The target is citrate lyase holo-[acyl-carrier protein] synthase from Streptococcus. The site spans a helix bearing both nonpolar and charged side chains, a loop rich in glycine and proline, several strand residues and a basic patch.

Target sequence: MSKTSIFNGPTVSLEDMLQAREGRSFRQKSLMEKYPHTSLLCATMNIPGPVKTSEKLGQAFTIIIDMVKKTLADHILFDKTISPKTGWEYYMVSTLPAVEFKKRLIAIEESSDLGRLMDLDVLEKVETGLLNPISRTDLGKEPRKCFICSEVAKECGRSRKHSVEQMQEVISQMIDGALDRCPD

Starting minibinder, 72 residues: METIAELAKKGYSLKEILIDRFLPDDTEEGMKQAKYFLARSYDYESVKEFRERLENITEEELEDIVFNPENN

Predicted complex (target, then binder):
């Protein structure tokens, strides 16, 4: 029941996902050209497998994005949410310097199980004109940890330690637990 | 600028499209950006290494990268 109710949205193809990454890149560049000398948040969810959206995944995304908006309200120049079948995306152009912006967003990621599912990326434009993502390690922070085994998430994913089904089950428990604590 | 769909219609392979679209500038910032957008799970030391990995990538490997949560 709970697994079905979380990963019950449409499947997306490899081509869909590559087009989504291309679209994110174009939107990021367009926003940073329009708002020079600012910092950009590009927020997505770390969801394994070809089902990237559903009602409950959208609720989980919205809970965290609402927290981001409330926490950073005085620093928003522009924000926008889109909800393609490839995954919800939220963009915020902020007056905060990129390092401070990332520190506050890491705190939100670390604040809850739903926060851990988020990828709250901060980008800034460097003098070459490229967009530079600010990493946790750039700030002396530990990298994100795996939901299942507590190893570094990047290394755990690269080694394929856990199946998509196994990861989806853990994520389902995290989302259902969080939604039960925050009734509509 | 040409979209991925337009390049596929012209007959470019997926690997050619990936190289055309996601090959980084030969700078530290360019490599960091490319890792951010496509292959964050892999440590590449150079543009040459990144290109060689894309040229030899299998569809299965690409699917794993694309659907892996760290690279989503």
């Amino acid at each position: 029941m709970s697994k079905t109710s979380i990963f019950n949205g449409p499947t997306v193809s490899l081509e869909d996902m590559l087009q989504a990454r291309e679209g994110r890149s174009f939107r990021q560049k367009s926003l940073m050209e329009k708002y020079p000398h600012t910092s950009l948040l590009c927020a997505t969810m770390n969801i394994p497998g070809p089902v990237k959206t559903s009602e409950k995944l959208g609720q989980a995304f919205t809970i965290i994005i609402d927290m981001v908006k409330k926490t950073l309200a005085d620093h928003i120049l522009f924000d926008k949410t889109i909800s393609p079948k490839t995954g919800w995306e939220y963009y915020m152009v902020s007056t905060l310097p990129a390092v401070e912006f990332k520190k506050r967003l890491i705190a939100i990621e670390e604040s809850s199980d739903l926060g851990r599912l988020m990828d709250l990326d901060v980008l800034e434009k460097v003098e070459t004109g490229l967009l530079n993502p600010i990493s946790r390690t750039d700030l002396g922070k530990e990298p994100r940890k795996c939901f299942i085994c507590s190893e570094v998430a990047k290394e755990c994913g690269r080694s394929r330690k856990h199946s998509v089904e196994q990861m989806q089950e853990v994520i389902s428990q995290m989302i259902d637990g969080a939604l039960d604590r925050c009734p509509d | 600028m040409e979209t991925i769909a337009e390049l596929a219609k012209k007959g470019y392979s997926l690997k050619e499209i990936l190289i055309d679209r996601f090959l980084p500038d030969d700078t530290e910032e360019g490599m960091k950006q490319a890792k951010y957008f496509l292959a964050r799970s892999y440590d590449y030391e150079s543009v040459k290494e990144f290109r060689e990995r894309l040229e030899n990538i299998t569809e299965e490997e690409l699917e794993d990268i694309v659907f892996n949560p760290e690279n989503n």

All structures here are modeled, and every effect on binding is predicted from them rather than measured. Each step makes substitutions in the binder and compares the variant with the baseline, the best design up to that point.

## Step 1: L14→Y

Against the starting baseline, L14→Y likely ties on binding. The leucine, in binder helix 2, rests against target L14. Tyrosine also reaches target E15 and L18 and hydrogen-bonds to E15, but binder I4 and E63 each lose an interaction, which may offset the gain. The substitution is not kept.

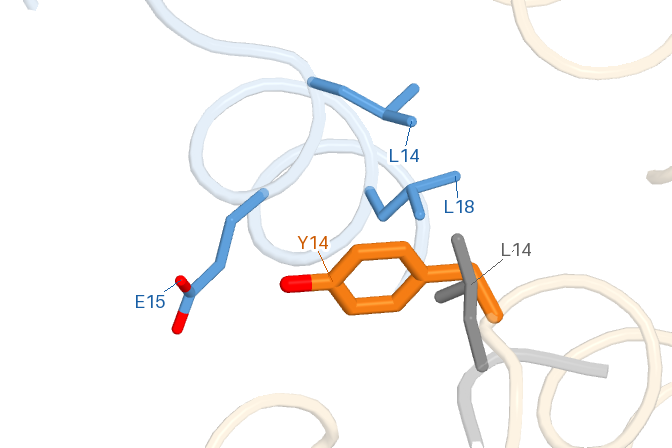
L14→Y is shown with the old side chain in gray, the new one in orange, and target L14, E15 and L18 in blue. Dashes in these pictures mark polar contacts in a single prediction; only those that persist from model to model count as bonds in the text.

## Step 2: E2→D/D25→E

With E2→D/D25→E in place, the binder is predicted to match the baseline. Both loop substitutions preserve negative charge. The shorter D2 gives up a marginal contact with target E22, while the longer E25 reaches target L130. Neither is carried forward.

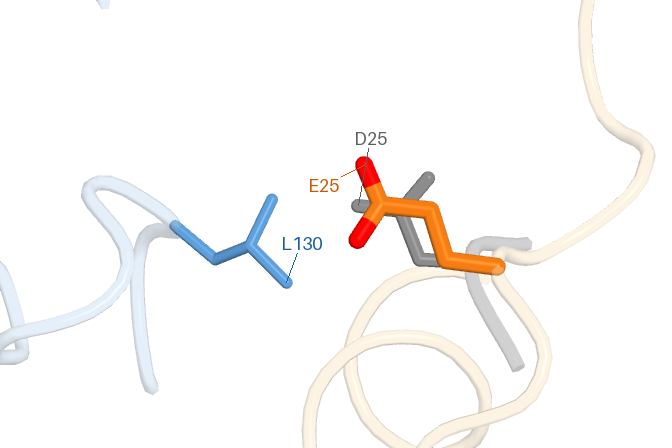
D25→E is shown beside target L130.

## Step 3: A5→Y/R40→H

In terms of modeled binding, A5→Y/R40→H is neither a gain nor a loss. In helix 1, alanine only grazes target E15 and Q19, whereas tyrosine lies against both and hydrogen-bonds to target D16. At loop position 40, histidine forfeits arginine's salt bridges to target D119 and D121. The two effects may cancel, and the baseline stands.

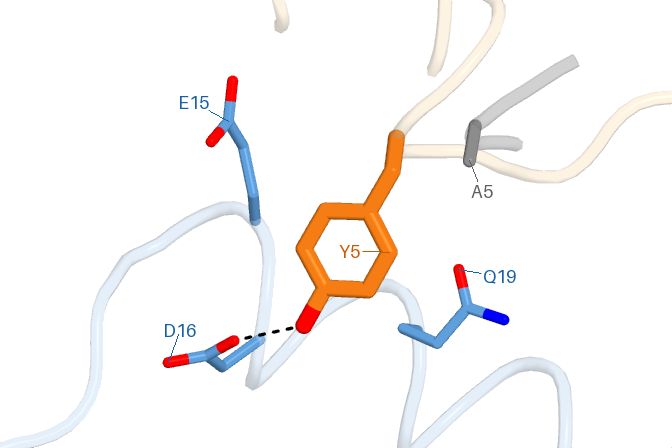
A5→Y is shown with target E15, D16 and Q19.

## Step 4: N71→P

Against the target, the N71→P variant is predicted to perform better than the baseline. In the binder's terminal loop, a backbone hydrogen bond to target R21 gives way to proline packing against target R144 and A153. Binder N68 and N72 gain hydrogen bonds and F22 meets target E22, although binder R40 loses both salt bridges. Proline restricts the backbone and may hold the tail in a favorable shape. This variant becomes the baseline.

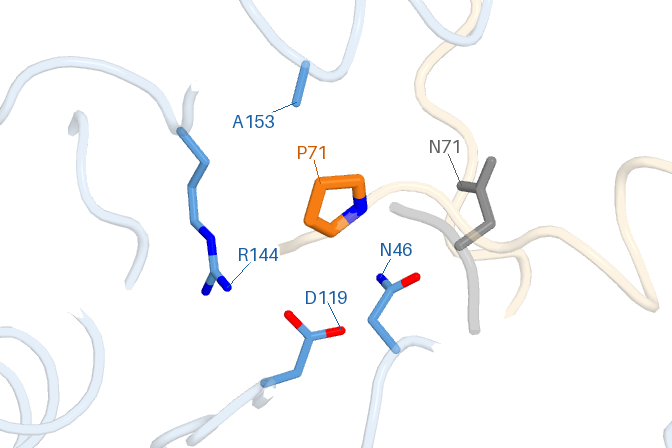
N71→P is shown with target N46, D119, R144 and A153, with the old binder superimposed on the new pose.

## Step 5: F22→R

The substitution F22→R ranks far below the baseline in predicted binding. The helix 2 phenylalanine lies against target E22, which arginine scarcely reaches despite its complementary charge. The ring may supply packing, at the interface or within the binder, that a flexible charged chain cannot. Binder F22 stays.

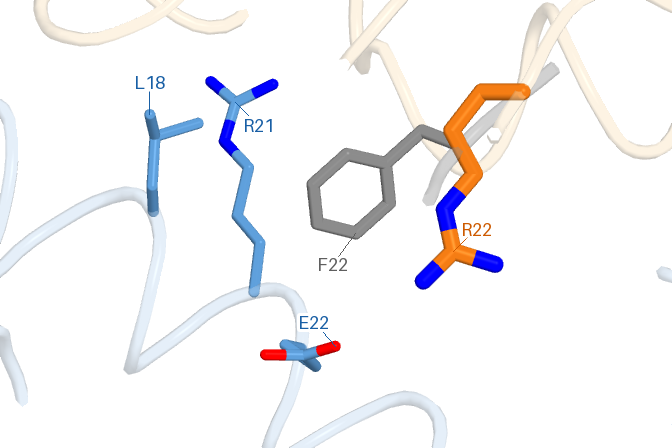
F22→R is shown with target L18, R21 and E22.

## Step 6: K32→Y/I65→V

The modeled grip of the K32→Y/I65→V variant on the target loosens. The helix 3 lysine hydrogen-bonds to target N132 and the P133 backbone and pairs with target D138, while tyrosine finds no lasting contact. In helix 5, valine preserves isoleucine's backbone hydrogen bond to target R21. Losing the lysine is a plausible cause, though it is not tested alone. Both substitutions are dropped.

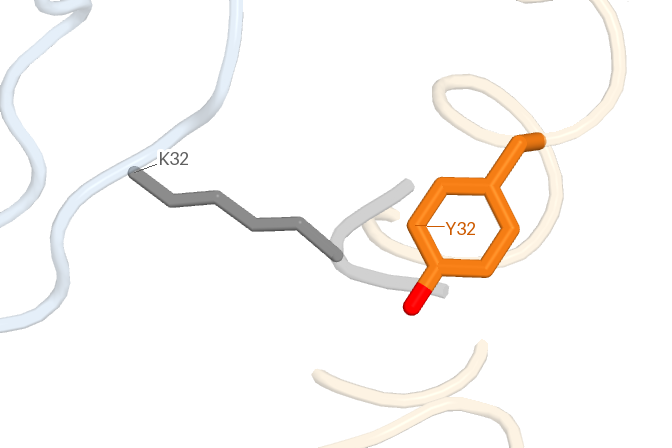
K32→Y is shown with the old binder superimposed on the new pose and no target residue near enough to draw.

## Step 7: L18→S/E63→Q

Against the baseline, L18→S/E63→Q likely loses on binding. Either residue at position 18, in helix 2, only brushes target L18, and either at position 63, in helix 5, touches target L14. The contacts do not explain the loss, and the pair is not kept.

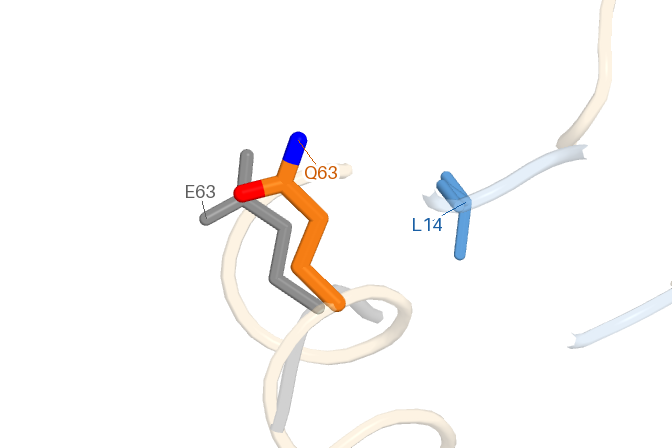
E63→Q is shown beside target L14.

## Step 8: L14→Y/A39→G

With L14→Y/A39→G in place, the binder is expected to outbind the baseline. Tyrosine retains leucine's contacts with target L14 and L18 and adds packing and a hydrogen bond to target E15. Loop position 39 only skims target R21, before and after. Since L14→Y alone ties in step 1, the gain may depend on glycine's backbone freedom or on the P71 background. Both substitutions enter the baseline.

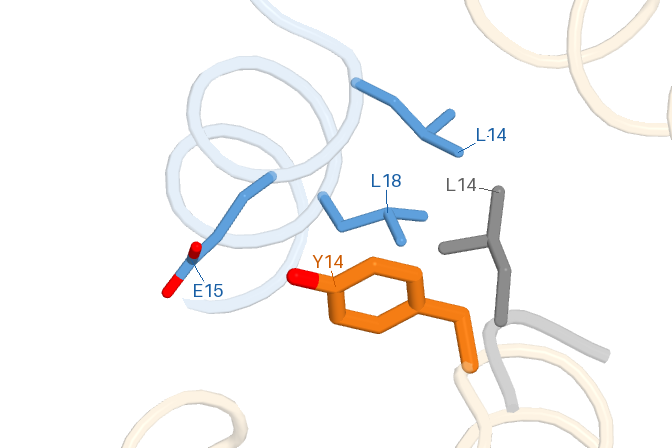
L14→Y is shown with target L14, E15 and L18.

## Step 9: R40→I/S41→D

In terms of predicted binding, R40→I/S41→D is a large improvement over the baseline. At loop position 40, neither the outgoing arginine nor isoleucine holds a stable contact. At 41, serine's backbone hydrogen bond to target R158 is replaced by aspartate's salt bridge to target K154. Removing a positive charge and adding a negative one may both suit this basic patch, even though binder K32 loses its salt bridge. The pair is carried forward.

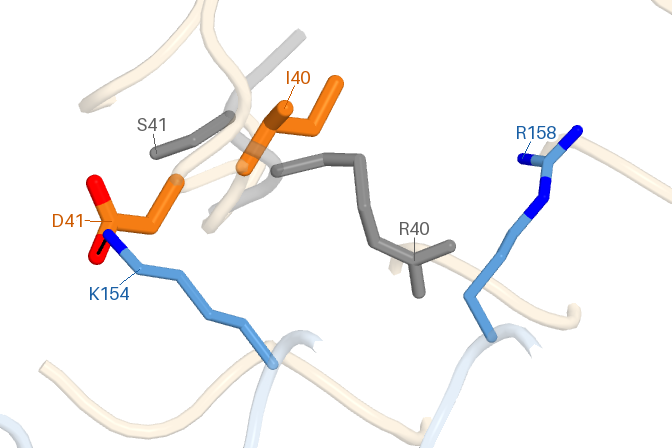
R40→I/S41→D is shown with target K154 and R158.

## Step 10: R21→K/Q33→Y

Against the target, the R21→K/Q33→Y variant is computed to perform far worse than the baseline. In helix 2, lysine keeps arginine's salt bridge to target E22. In helix 3, glutamine's hydrogen bond to the target L131 backbone is lost, while tyrosine bonds to target S25 and Q28 and touches K29, L123 and L131. These broader contacts do not account for so large a drop, although binder A5, F37 and E59 each lose some packing. The baseline is unchanged.

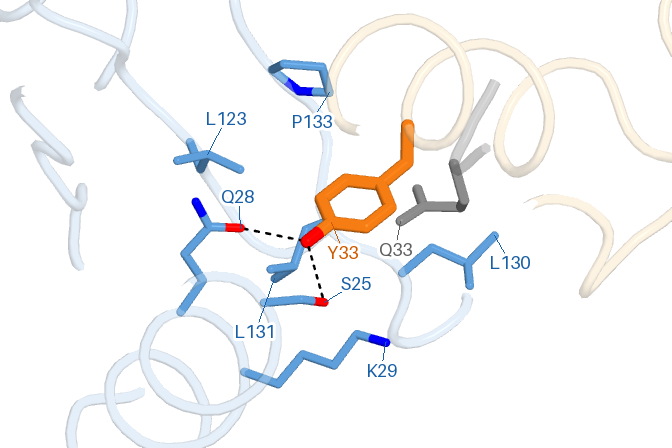
Q33→Y is shown with target S25, Q28, K29, L123 and L131.

## Step 11: T3→D/F37→E

The substitution set T3→D/F37→E falls far short of the baseline in modeled binding. Loop residue T3 rests on target E22, whereas aspartate merely grazes target Q19. In helix 3, glutamate keeps the backbone hydrogen bond to target R21 and adds a bond to target S25, but lacks the ring's packing against target R21 and E22. Lost packing and added negative charge near target E22 could both contribute. Neither substitution is kept.

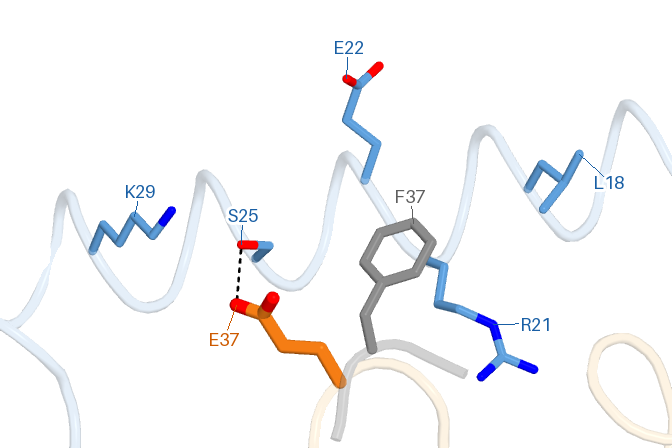
F37→E is shown with target L18, R21, E22, S25 and K29.

## Step 12: D41→S/P69→R

The predicted grip of the D41→S/P69→R variant neither tightens nor loosens. Serine still touches target K154 but cannot form the salt bridge. In the terminal loop, arginine replaces a barely engaged proline, pairing with target D119 and hydrogen-bonding to target T44, M45 and N46. It also approaches the like charges of target R21 and R24, so gains and penalties may balance. The baseline stands.

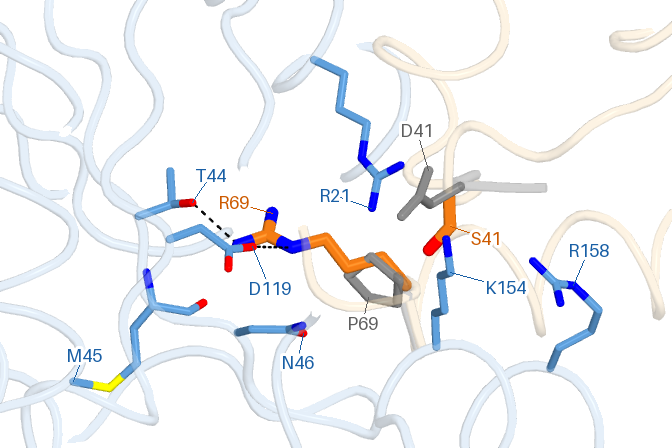
D41→S/P69→R is shown with target R21, T44, M45, N46, D119, K154 and R158.

## Step 13: Y36→R/D41→S

Against the baseline, Y36→R/D41→S likely ties on binding. In helix 3, arginine preserves tyrosine's packing against target L123 and P133 but hydrogen-bonds to target Q28 instead of D121. Serine trades the salt bridge with target K154 for a backbone bond to target R158. This second tie without binder D41 suggests that its salt bridge is replaceable and may not alone explain step 9. The pair is not adopted.

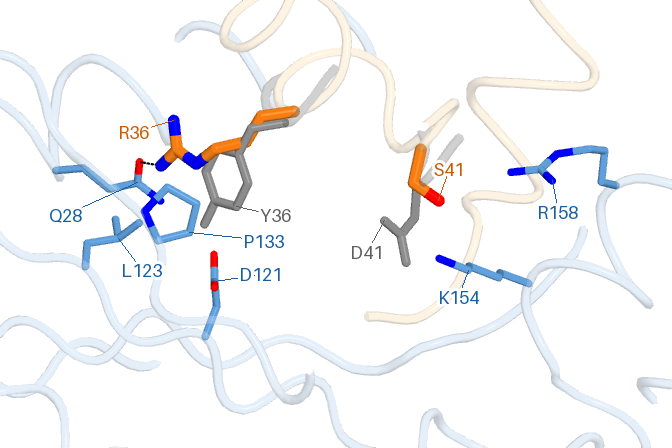
Y36→R/D41→S is shown with target Q28, D121, L123, P133, K154 and R158.

## Step 14: R21→H/N68→M

With R21→H/N68→M in place, the binder is predicted to underperform the baseline by a wide margin. Histidine, shorter and mostly neutral, reduces the salt bridge with target E22 to a hydrogen bond. In the terminal loop, asparagine touches target P48 and bonds to the G49 backbone, whereas methionine contacts target M167 instead. Either lost polar interaction could matter, and both substitutions are discarded.

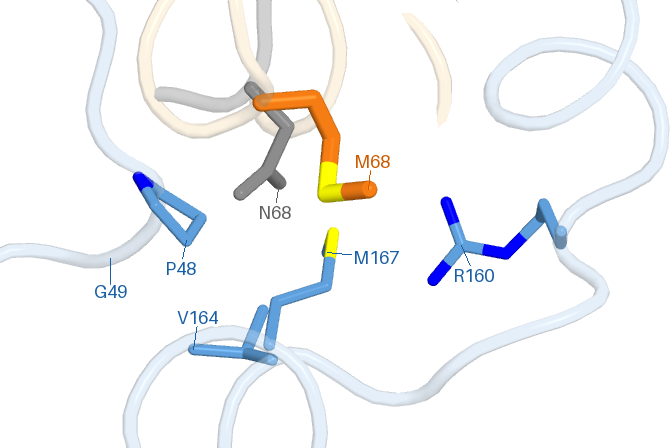
N68→M is shown with target P48, G49, R160, V164 and M167.

## Step 15: I4→F

In terms of computed binding, I4→F is neither a gain nor a loss. Both helix 1 residues sit against target L18 and E22 and make a backbone hydrogen bond to E22, so the larger ring appears to add little. Binder I4 stays.

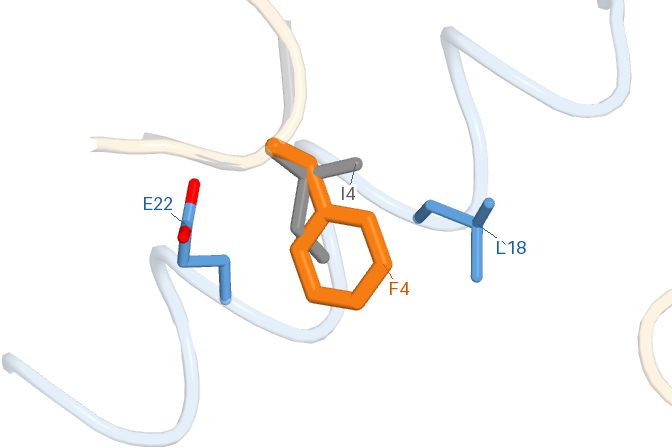
I4→F is shown with target L18 and E22.

## The resulting design

The best design is the step 9 variant, L14→Y/A39→G/R40→I/S41→D/N71→P. It ranks far above the start in predicted binding, and its interface is modeled with confidence.

Final sequence: METIAELAKKGYSYKEILIDRFLPDDTEEGMKQAKYFLGIDYDYESVKEFRERLENITEEELEDIVFNPEPN

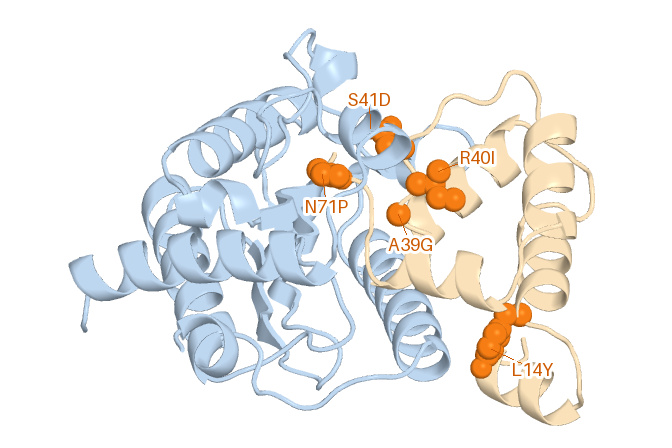
The final complex is shown with the target in pale blue, the binder in pale orange and the substituted side chains as orange spheres.

## What the predictions favor

Along the target helix, the predictions favor nonpolar or aromatic side chains at binder I4, Y14, F37 and V66, covering target L14, M17, L18, R21 and E22, with binder R21 pairing with target E22. Near the target strands, binder K32 and Q33 supply hydrogen bonds, while position 36 appears to suit a large side chain that reaches target L123 and P133.

Toward the binder's C terminus, aromatic F67 and polar N68 engage the loop around target G49, and proline at 71 is the one substitution that improves predicted binding on its own. Facing target K154 and R158, the favored binder loop carries G39, I40 and D41, although their separate contributions are unresolved.

The clearest change to avoid is arginine in place of binder F22. The predictions also disfavor the pairs that replace binder R21, exchange K32 for tyrosine, turn L18 into serine or make T3 and F37 acidic, though no single member can be blamed. Added contacts alone are a poor guide, since variants with larger aromatics at binder positions 4, 5 and 33 bring no predicted gain.